# Side-chain changes in a minibinder for a deoxynucleoside kinase

The target was a deoxynucleoside kinase from Myxococcia, and the binder was a 94-residue miniprotein. All structures and effects on binding described here were computed predictions, not measurements.

Target sequence: MTSNSMDKIFIGISGLIGAGKSTLAKTLGEHLGLDVYYEPVEDNEYLSDFYLDIKRYSFPMQIYLLNRRFHQHQTIIWHGKGGVQDRTIYEDTVFARMLMNSGLMDPRDYRTYVNLFENMSNFMCKPNVIIYLDVKPSISLERINMRSRDIESGITLEYLEKLYEEYELFIKDISKLIPVIRVDWDTFRDVEDVARAIEEEYLNASFLRQVVKW

Starting binder: GKMEKLKKVIERLKKEYNAKRYVPARLEEDKFAVVLLTKDYRVLLILFDAKTGELKRVTKKEVWENFDKPIPEPLFHYVGDLEEYAYRKREEQQ

Folding the sequences together gives this model.
Amino acid sequence: MTSNSMDKIFIGISGLIGAGKSTLAKTLGEHLGLDVYYEPVEDNEYLSDFYLDIKRYSFPMQIYLLNRRFHQHQTIIWHGKGGVQDRTIYEDTVFARMLMNSGLMDPRDYRTYVNLFENMSNFMCKPNVIIYLDVKPSISLERINMRSRDIESGITLEYLEKLYEEYELFIKDISKLIPVIRVDWDTFRDVEDVARAIEEEYLNASFLRQVVKW
Amino acid sequence: GKMEKLKKVIERLKKEYNAKRYVPARLEEDKFAVVLLTKDYRVLLILFDAKTGELKRVTKKEVWENFDKPIPEPLFHYVGDLEEYAYRKREEQQ
């Protein structure tokens, strides 16, 4: 095998807004020699309309994002080189549920979205491991504010606490299907240490469906 | 209507600020925010008053001081992803 024992691994990175997912995705990809698949921000066709009429565009936007994420999974399969994905397709369902609960997505549309996601998930390439960046909501808020995100200035601690609880439920559920490494990210860690934790769990444990704290 | 005025304003703002991307948001019935991503990867915020035609470049502090919860909480991160993208691109351009 190559000197990089993880040379075809598919790694998903999950965590709160402001946790530093994109930075870790970049550095981990560089360290492991893996392609990085970022959130498709610049090309999101619905951002020009979405905040003008959220109810009207909530469902099409979620379908657009689901399709783009599924395409990333297909690309990883077809290239056969693994990759590091910044934000997983699985956590997109969290945001769809929050839209529905806020009255911003029709419950019938939400059910259709979930059914489509479930049907598609039977045929997608799954990450070999999810790295969950566990950050306290208060620290996440500090990081958001330090990066001078003008629009995100309206994010409250209360919202981040709700989102954190949704992420905890999501991690509990997804760990039944995909190995999860929970990393205490209240303090940033060196990419070498994260890569070592992945290697230890990927190579030595044969990955049982469980959350591994690191 | 107000949307046609907004579209015309956006085209003007894109030219004025050399913007490659825009994200408009309704803050109130006649008041809009337009987030602009410039070609040199800066994120700018413009307020547009559709009643008066006034345009004003503002900070996010100014928006929060003048509007209560201008953007629904569950969706803040999509625009935040744009800001994070811009930050990453500026670092690449050293």
């Amino acid at each position: 095998m190559t000197s990089n024992s993880m040379d075809k691994i598919f790694i998903g990175i999950s965590g709160l807004i402001g946790a530093g997912k994109s930075t870790l995705a970049k550095t981990l990809g560089e360290h492991l020699g893996l392609d990085v698949y970022y959130e498709p921000v610049e090309d999101n066709e619905y951002l020009s309309d979405f905040y003008l009429d959220i109810k009207r565009y909530s469902f099409p936007m979620q379908i657009y994002l689901l399709n783009r994420r599924f395409h990333q999974h297909q690309t990883i399969i077809w290239h056969g080189k693994g990759g590091v994905q910044d934000r997983t397709i699985y956590e997109d369902t969290v945001f769809a549920r929050m839209l529905m609960n806020s009255g911003l997505m029709d419950p019938r549309d939400y059910r259709t979205y979930v059914n489509l996601f479930e049907n598609m998930s039977n045929f997608m390439c799954k990450p070999n491991v999810i790295i969950y960046l566990d950050v306290k909501p208060s620290i996440s808020l500090e990081r958001i504010n330090m990066r001078s995100r003008d629009i995100e200035s309206g994010i409250t601690l209360e919202y981040l606490e709700k989102l954190y609880e949704e992420y905890e439920l999501f991690i509990k559920d997804i760990s039944k299907l995909i190995p999860v490494i929970r990393v205490d990210w209240d303090t940033f860690r060196d990419v070498e240490d994260v890569a070592r934790a992945i290697e230890e769990e990927y190579l030595n444990a044969s990955f049982l469906r469980q959350v591994v704290k690191w | 209507g107000k949307m046609e005025k907004l579209k015309k304003v956006i085209e003007r703002l894109k030219k004025e600020y050399n913007a490659k991307r825009y994200v408009p948001a309704r803050l109130e019935e006649d008041k809009f925010a337009v987030v602009l991503l410039t070609k040199d990867y800066r994120v700018l915020l413009i307020l547009f008053d559709a009643k008066t035609g006034e345009l004003k470049r503002v900070t996010k502090k100014e928006v929060w001081e003048n509007f209560d919860k201008p953007i629904p909480e569950p969706l803040f991160h999509y625009v935040g992803d744009l800001e994070e993208y811009a930050y990453r691109k500026r670092e690449e351009q050293q």

In the starting model, the binder's third helix supplied much of the interface. Its L75, H77 and Y78 met nonpolar target residues including I17, F50, Y51 and F95, while its D81 formed a salt bridge with target R87. Alongside, the binder's first strand ran past target L47, S48 and L52 and made a backbone hydrogen bond with target Y51.

Each step was compared with the parent sequence, meaning the best design up to that point.

## Step 1: V35H and P74L

With V35H and P74L, predicted binding stayed about level. Binder position 35, on strand 2, had no steady target contact in either form. On helix 3, proline 74 had only grazed the target, whereas leucine lay against target I54, F95, L99 and L104 and made a backbone hydrogen bond to Y51. Neighboring residues both gained and lost contacts, which may have evened out the result. Neither change was kept.

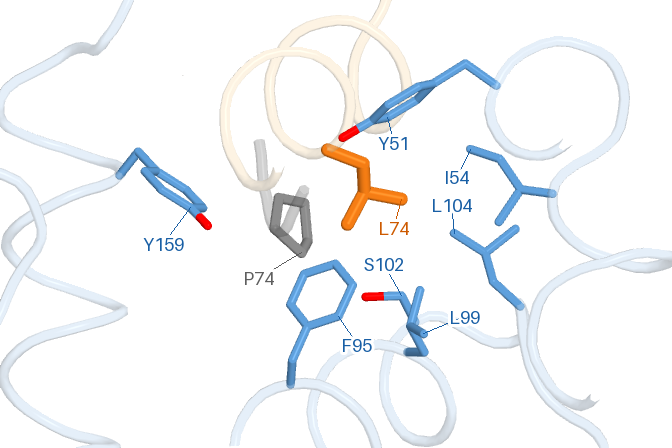
P74L, with the old side chain in gray, the new one in orange and target residues including Y51, I54, F95 and L99 in blue. Only one of the repeated predictions is pictured each time, with dashes for its possible hydrogen bonds; the text counts only contacts that most of the models share.

## Step 2: V79N

Put simply, V79N was predicted to make the binder hold far less tightly. The valine on helix 3 had rested against target Y51, and the variant could not be placed reliably. A polar amide may have been costly in these nonpolar surroundings. Valine was retained.

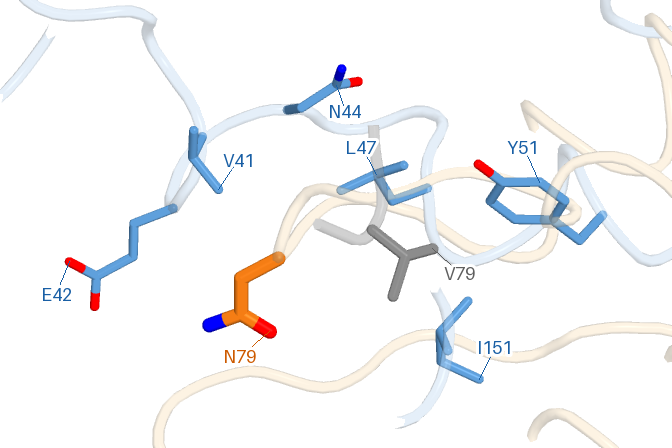
V79N laid onto the earlier pose, with target V41, L47 and Y51.

## Step 3: V79A

For V79A, the prediction was essentially unchanged binding, and the parent sequence stood. Alanine lost the contact with target Y51, while binder R57 gained a salt bridge to target D150. The valine's contact thus seemed dispensable, suggesting that asparagine had suffered from its polarity or its poorer fit to a helix.

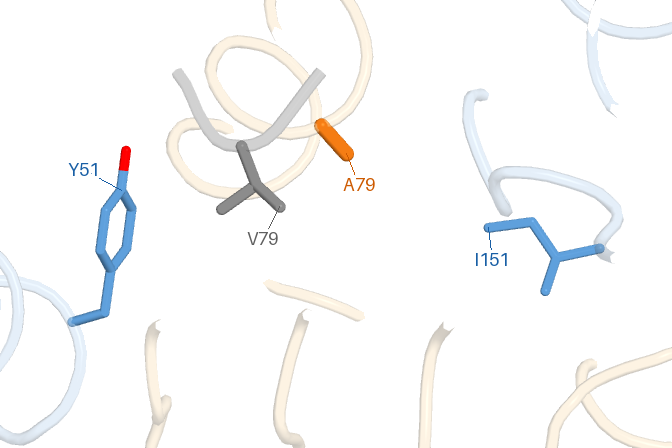
V79A with target Y51 and I151.

## Step 4: L82R and E83D

Given L82R and E83D, modelled binding dropped steeply, and both were discarded. On helix 3, binder L82 had leaned on target V41, and binder E83 had brushed target S148 and I151. The variant had no dependable bound arrangement. Putting a charge at a hydrophobic contact was a plausible cause, although this step could not separate the two changes.

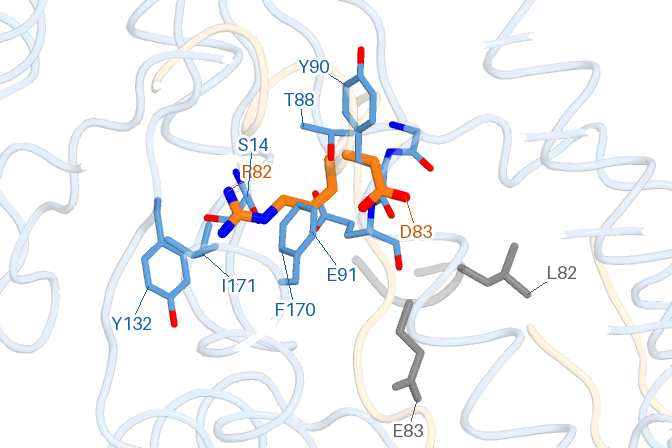
L82R and E83D laid onto the earlier pose, with target T88, I89, Y90 and E91.

## Step 5: E83Y

With E83Y, the binder was expected to stick much as before. Tyrosine turned the glutamate's glancing approach to target I151 into a fuller contact, without evident benefit. The position apparently did not require a negative charge, but the change was not adopted.

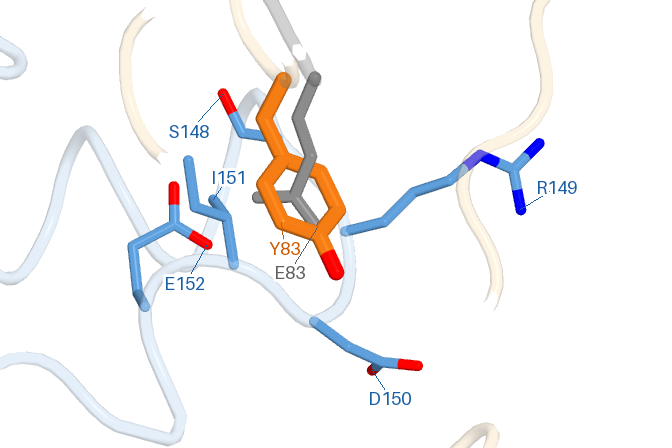
E83Y beside target residues S148 through E152.

## Step 6: V23W

The prediction for V23W was weaker binding than the parent sequence. Valine on strand 1 had fitted against target L47 and Y51, and with tryptophan the binder's placement became uncertain. The large indole probably lacked room where the strand approached the target. Valine stayed.

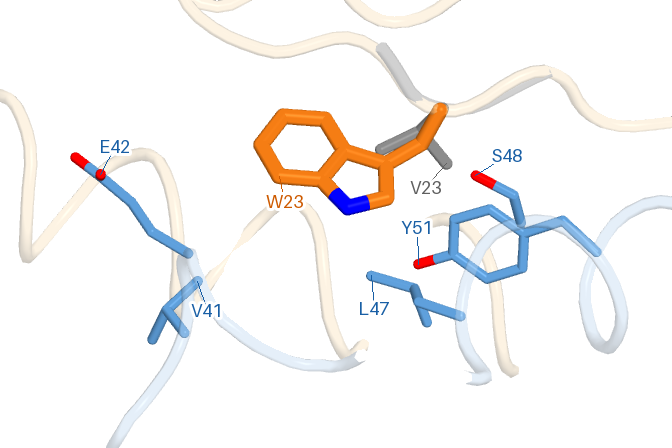
V23W with target L47, S48 and Y51.

## Step 7: W64L

Computed binding held about level with W64L, which was not kept. Tryptophan on helix 2 had lain against target G154, while leucine found no steady partner. In this pose, the ring appeared to contribute little.

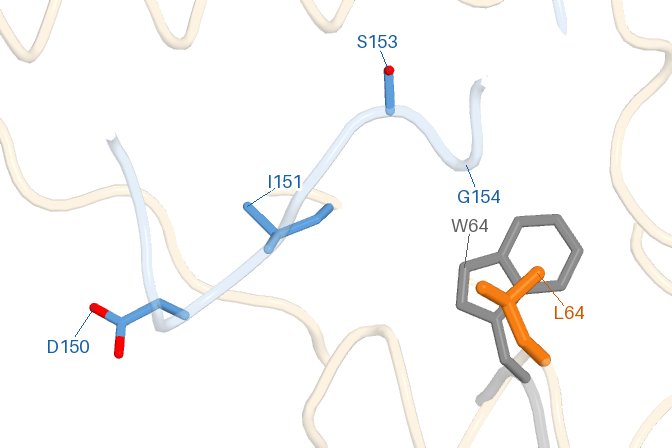
W64L with target D150, I151, S153 and G154.

## Step 8: L82K

L82K was predicted to loosen the binder's hold greatly and was rejected. Lysine replaced the leucine that had met target V41, and no reliable pose emerged. Here a positive residue at binder position 82 was damaging on its own, supporting the inference that arginine had been harmful in step 4.

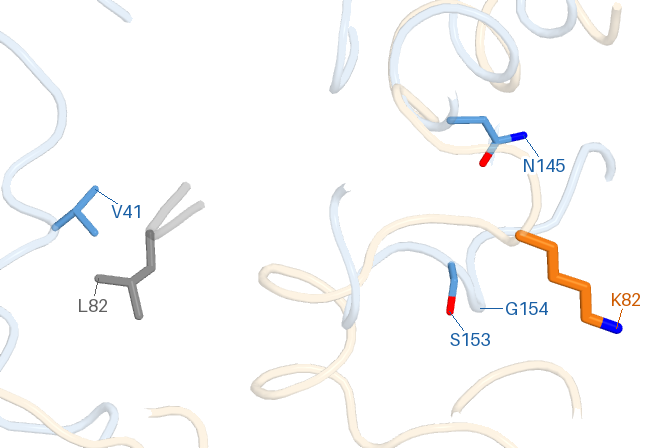
L82K laid onto the earlier pose, with target V41, N145, S153 and G154.

## Step 9: Y85V

For Y85V, the computed verdict was little difference, so tyrosine remained. From helix 3, it had covered target V41 and E42 and hydrogen-bonded to the latter. Valine scarcely reached either. New contacts elsewhere, including binder L37 against target E42, may have compensated.

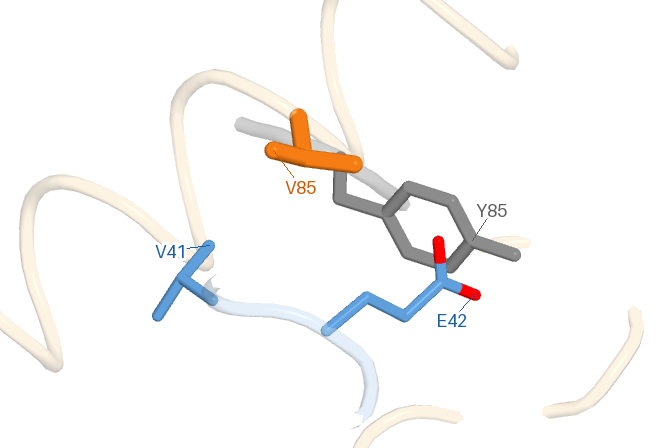
Y85V with target V41 and E42.

## Step 10: W64H and V79F

With W64H and V79F together, predicted binding stayed about the same. The old contacts with target G154 and Y51, respectively, disappeared, and the pose shifted to bring binder P74 against target F50 and I54. Neither change was retained, though the result fitted the idea that binder position 79 accepted nonpolar residues of various sizes.

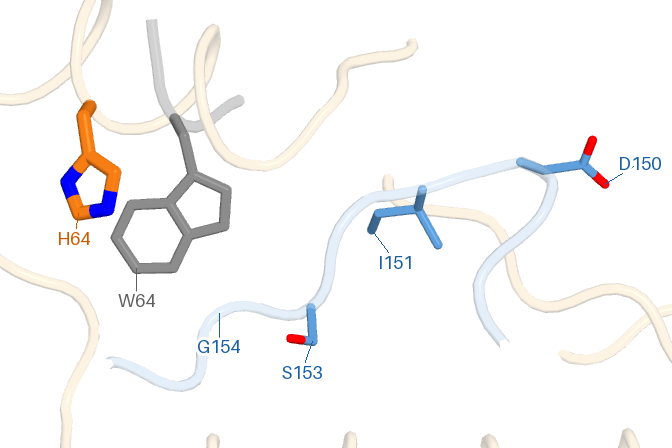
W64H with target D150, I151, S153 and G154.

## Step 11: H77I

H77I left the modelled grip much as it had been, and the parent sequence stood. Although the pose shifted, isoleucine on helix 3 met target I17 and F95 just as histidine had. This suggested that the site had no particular need for histidine's polar nitrogens.

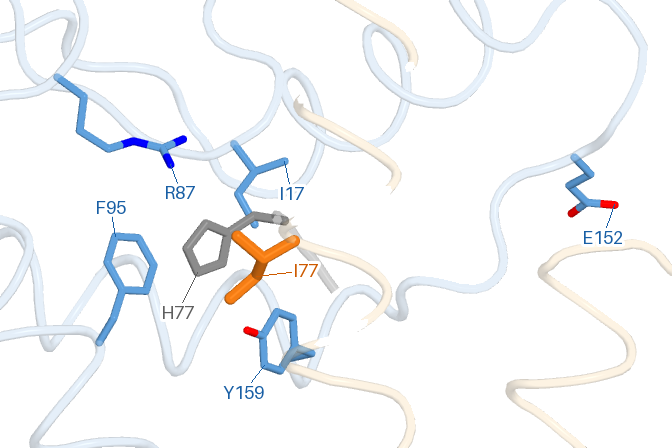
H77I with target I17, F95 and Y159.

## Step 12: E73F

The prediction for E73F was improved binding. Glutamate on helix 3 had hydrogen-bonded to target T156 and touched Y159. Phenylalanine gave up that bond, kept Y159 and reached target M98 and L99, a nonpolar surface that presumably suited a ring better than a carboxylate. Binder P74 also gained contacts with target F50 and Y51, while binder K20 lost its salt bridge to target E42. E73F entered the parent sequence.

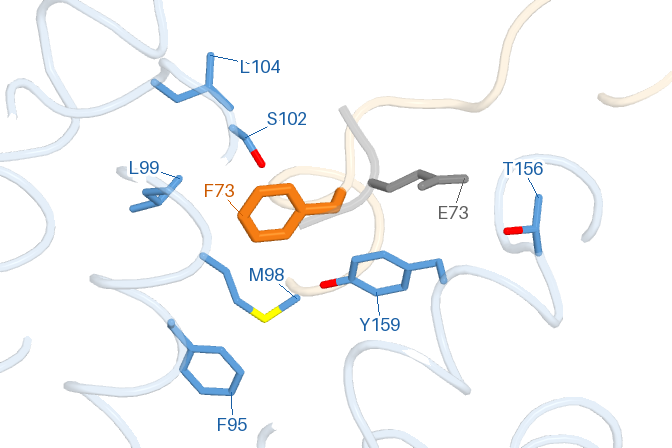
E73F with target M98, L99, T156 and Y159.

## Step 13: L6M and L75E

Given L6M and L75E, computed binding fell sharply, and neither was kept. On helix 1, methionine lost the leucine's contact with target L52. On helix 3, binder L75 had nestled against target Y51; glutamate instead made a backbone hydrogen bond to it, touched target L99 and hydrogen-bonded to target Y159. These bonds may not have repaid the cost of stripping water from a charge, but either change could have contributed.

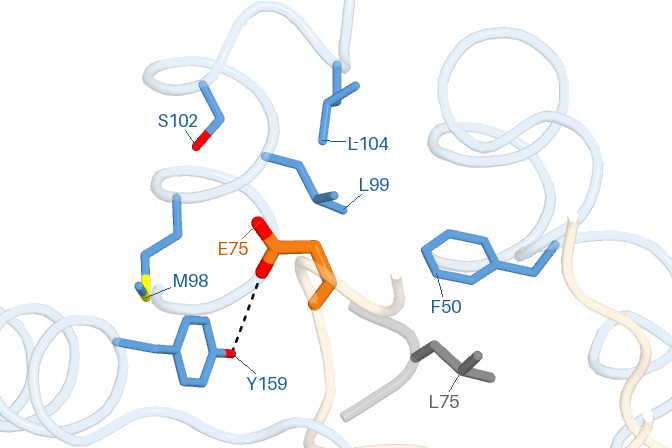
L75E, with the old binder laid onto the new pose, near target F50, L99 and Y159.

## Step 14: P70K and D81E

Together, P70K and D81E were predicted to make the binder stick more tightly, and both helix 3 changes were carried forward. Proline 70 had skimmed target G154, and lysine had no steady contact. Glutamate 81 preserved the salt bridge with target R87, remained near the like-charged target E39 and newly reached target I17. Its extra methylene may have improved the fit, although neither change was tested alone.

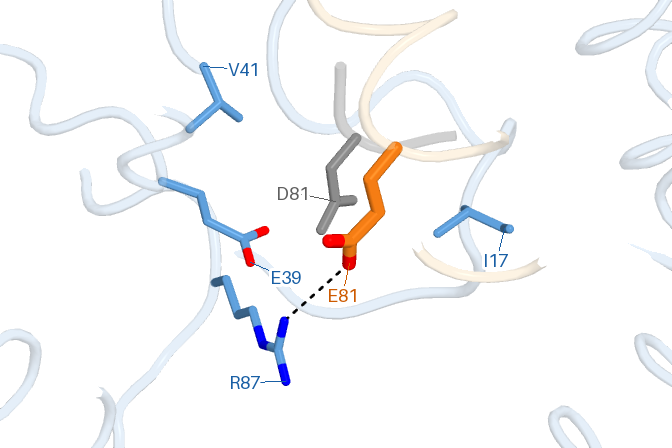
D81E with target I17, E39, V41 and R87.

## Step 15: H77W

For H77W, the computed verdict was stronger binding, and the change was kept. Histidine had contacted target I17, F95 and Y159, hydrogen-bonding to the last. Tryptophan settled among target V94, F95, M98, L163 and Y167, with a backbone hydrogen bond to Y159. The pose shifted, and binder K61 formed a backbone hydrogen bond with target G154. Since isoleucine had brought no gain in an earlier parent sequence, the indole's size and shape probably mattered beyond hydrophobicity alone.

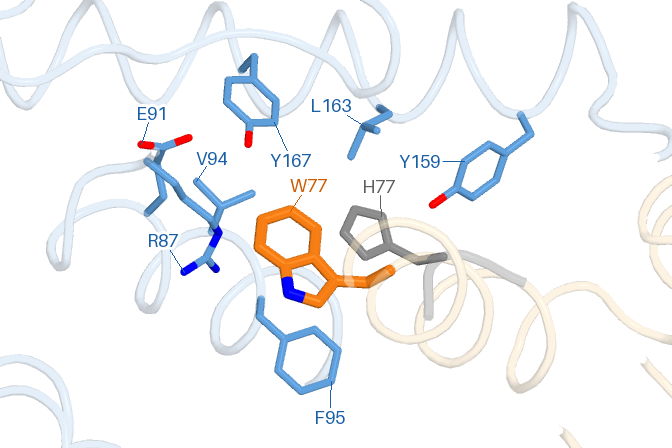
H77W with target V94, F95, Y159, L163 and Y167.

## Step 16: L75F

With L75F, predicted binding dropped a long way, and leucine was retained. It had sat against target Y51, which phenylalanine hardly touched, and the salt bridge from binder E81 to target R87 was also lost. The rigid ring may have fitted poorly and disturbed the seating of the helix.

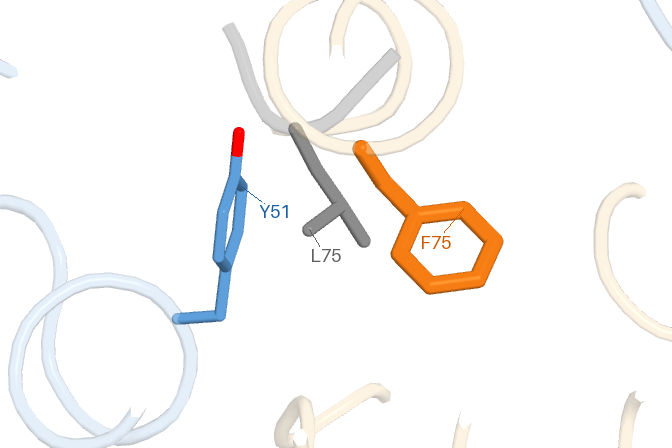
L75F with target Y51.

## The design with P70K, E73F, H77W and D81E

The best design came from step 15. It was predicted to bind far better than the starting design, with a confidently modelled interface.

Final binder: GKMEKLKKVIERLKKEYNAKRYVPARLEEDKFAVVLLTKDYRVLLILFDAKTGELKRVTKKEVWENFDKKIPFPLFWYVGELEEYAYRKREEQQ

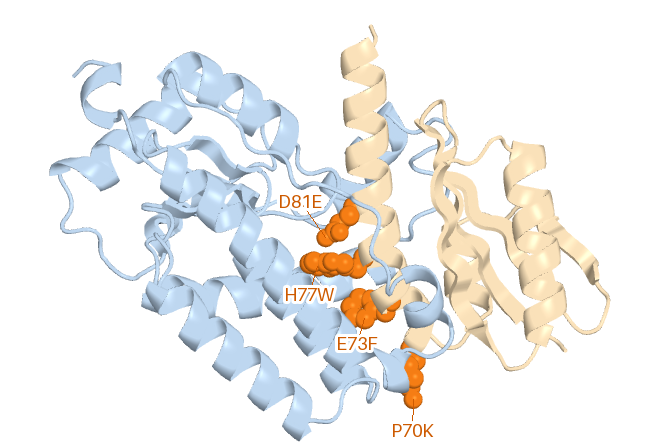
The whole final complex, with the target in pale blue, the binder in pale orange and the side chains from P70K, E73F, H77W and D81E as orange spheres.

## What the target wanted from a binder

The predictions favored aromatic residues on helix 3 facing the target's nonpolar surface: phenylalanine at binder position 73 against target M98 and Y159, and tryptophan at 77 among target V94, F95, L163 and Y167. They also favored binder K70 and E81 as a pair, with the lysine finally lying against target S102 and L104 and the acid bridging to target R87.

Around target L47 and Y51, the predictions preferred the binder's existing aliphatic V23 and L75, while binder L6, P24 and F32 covered target L52. Binder positions 64, 83 and 85 tolerated substitution early on, although W64 later engaged target T156, E158, Y159 and K162 and may have become less free to vary.

The changes to avoid on the binder, by these predictions, were bulky rings at 23 and 75, asparagine at 79, positive charge at 82 and probably negative charge at 75.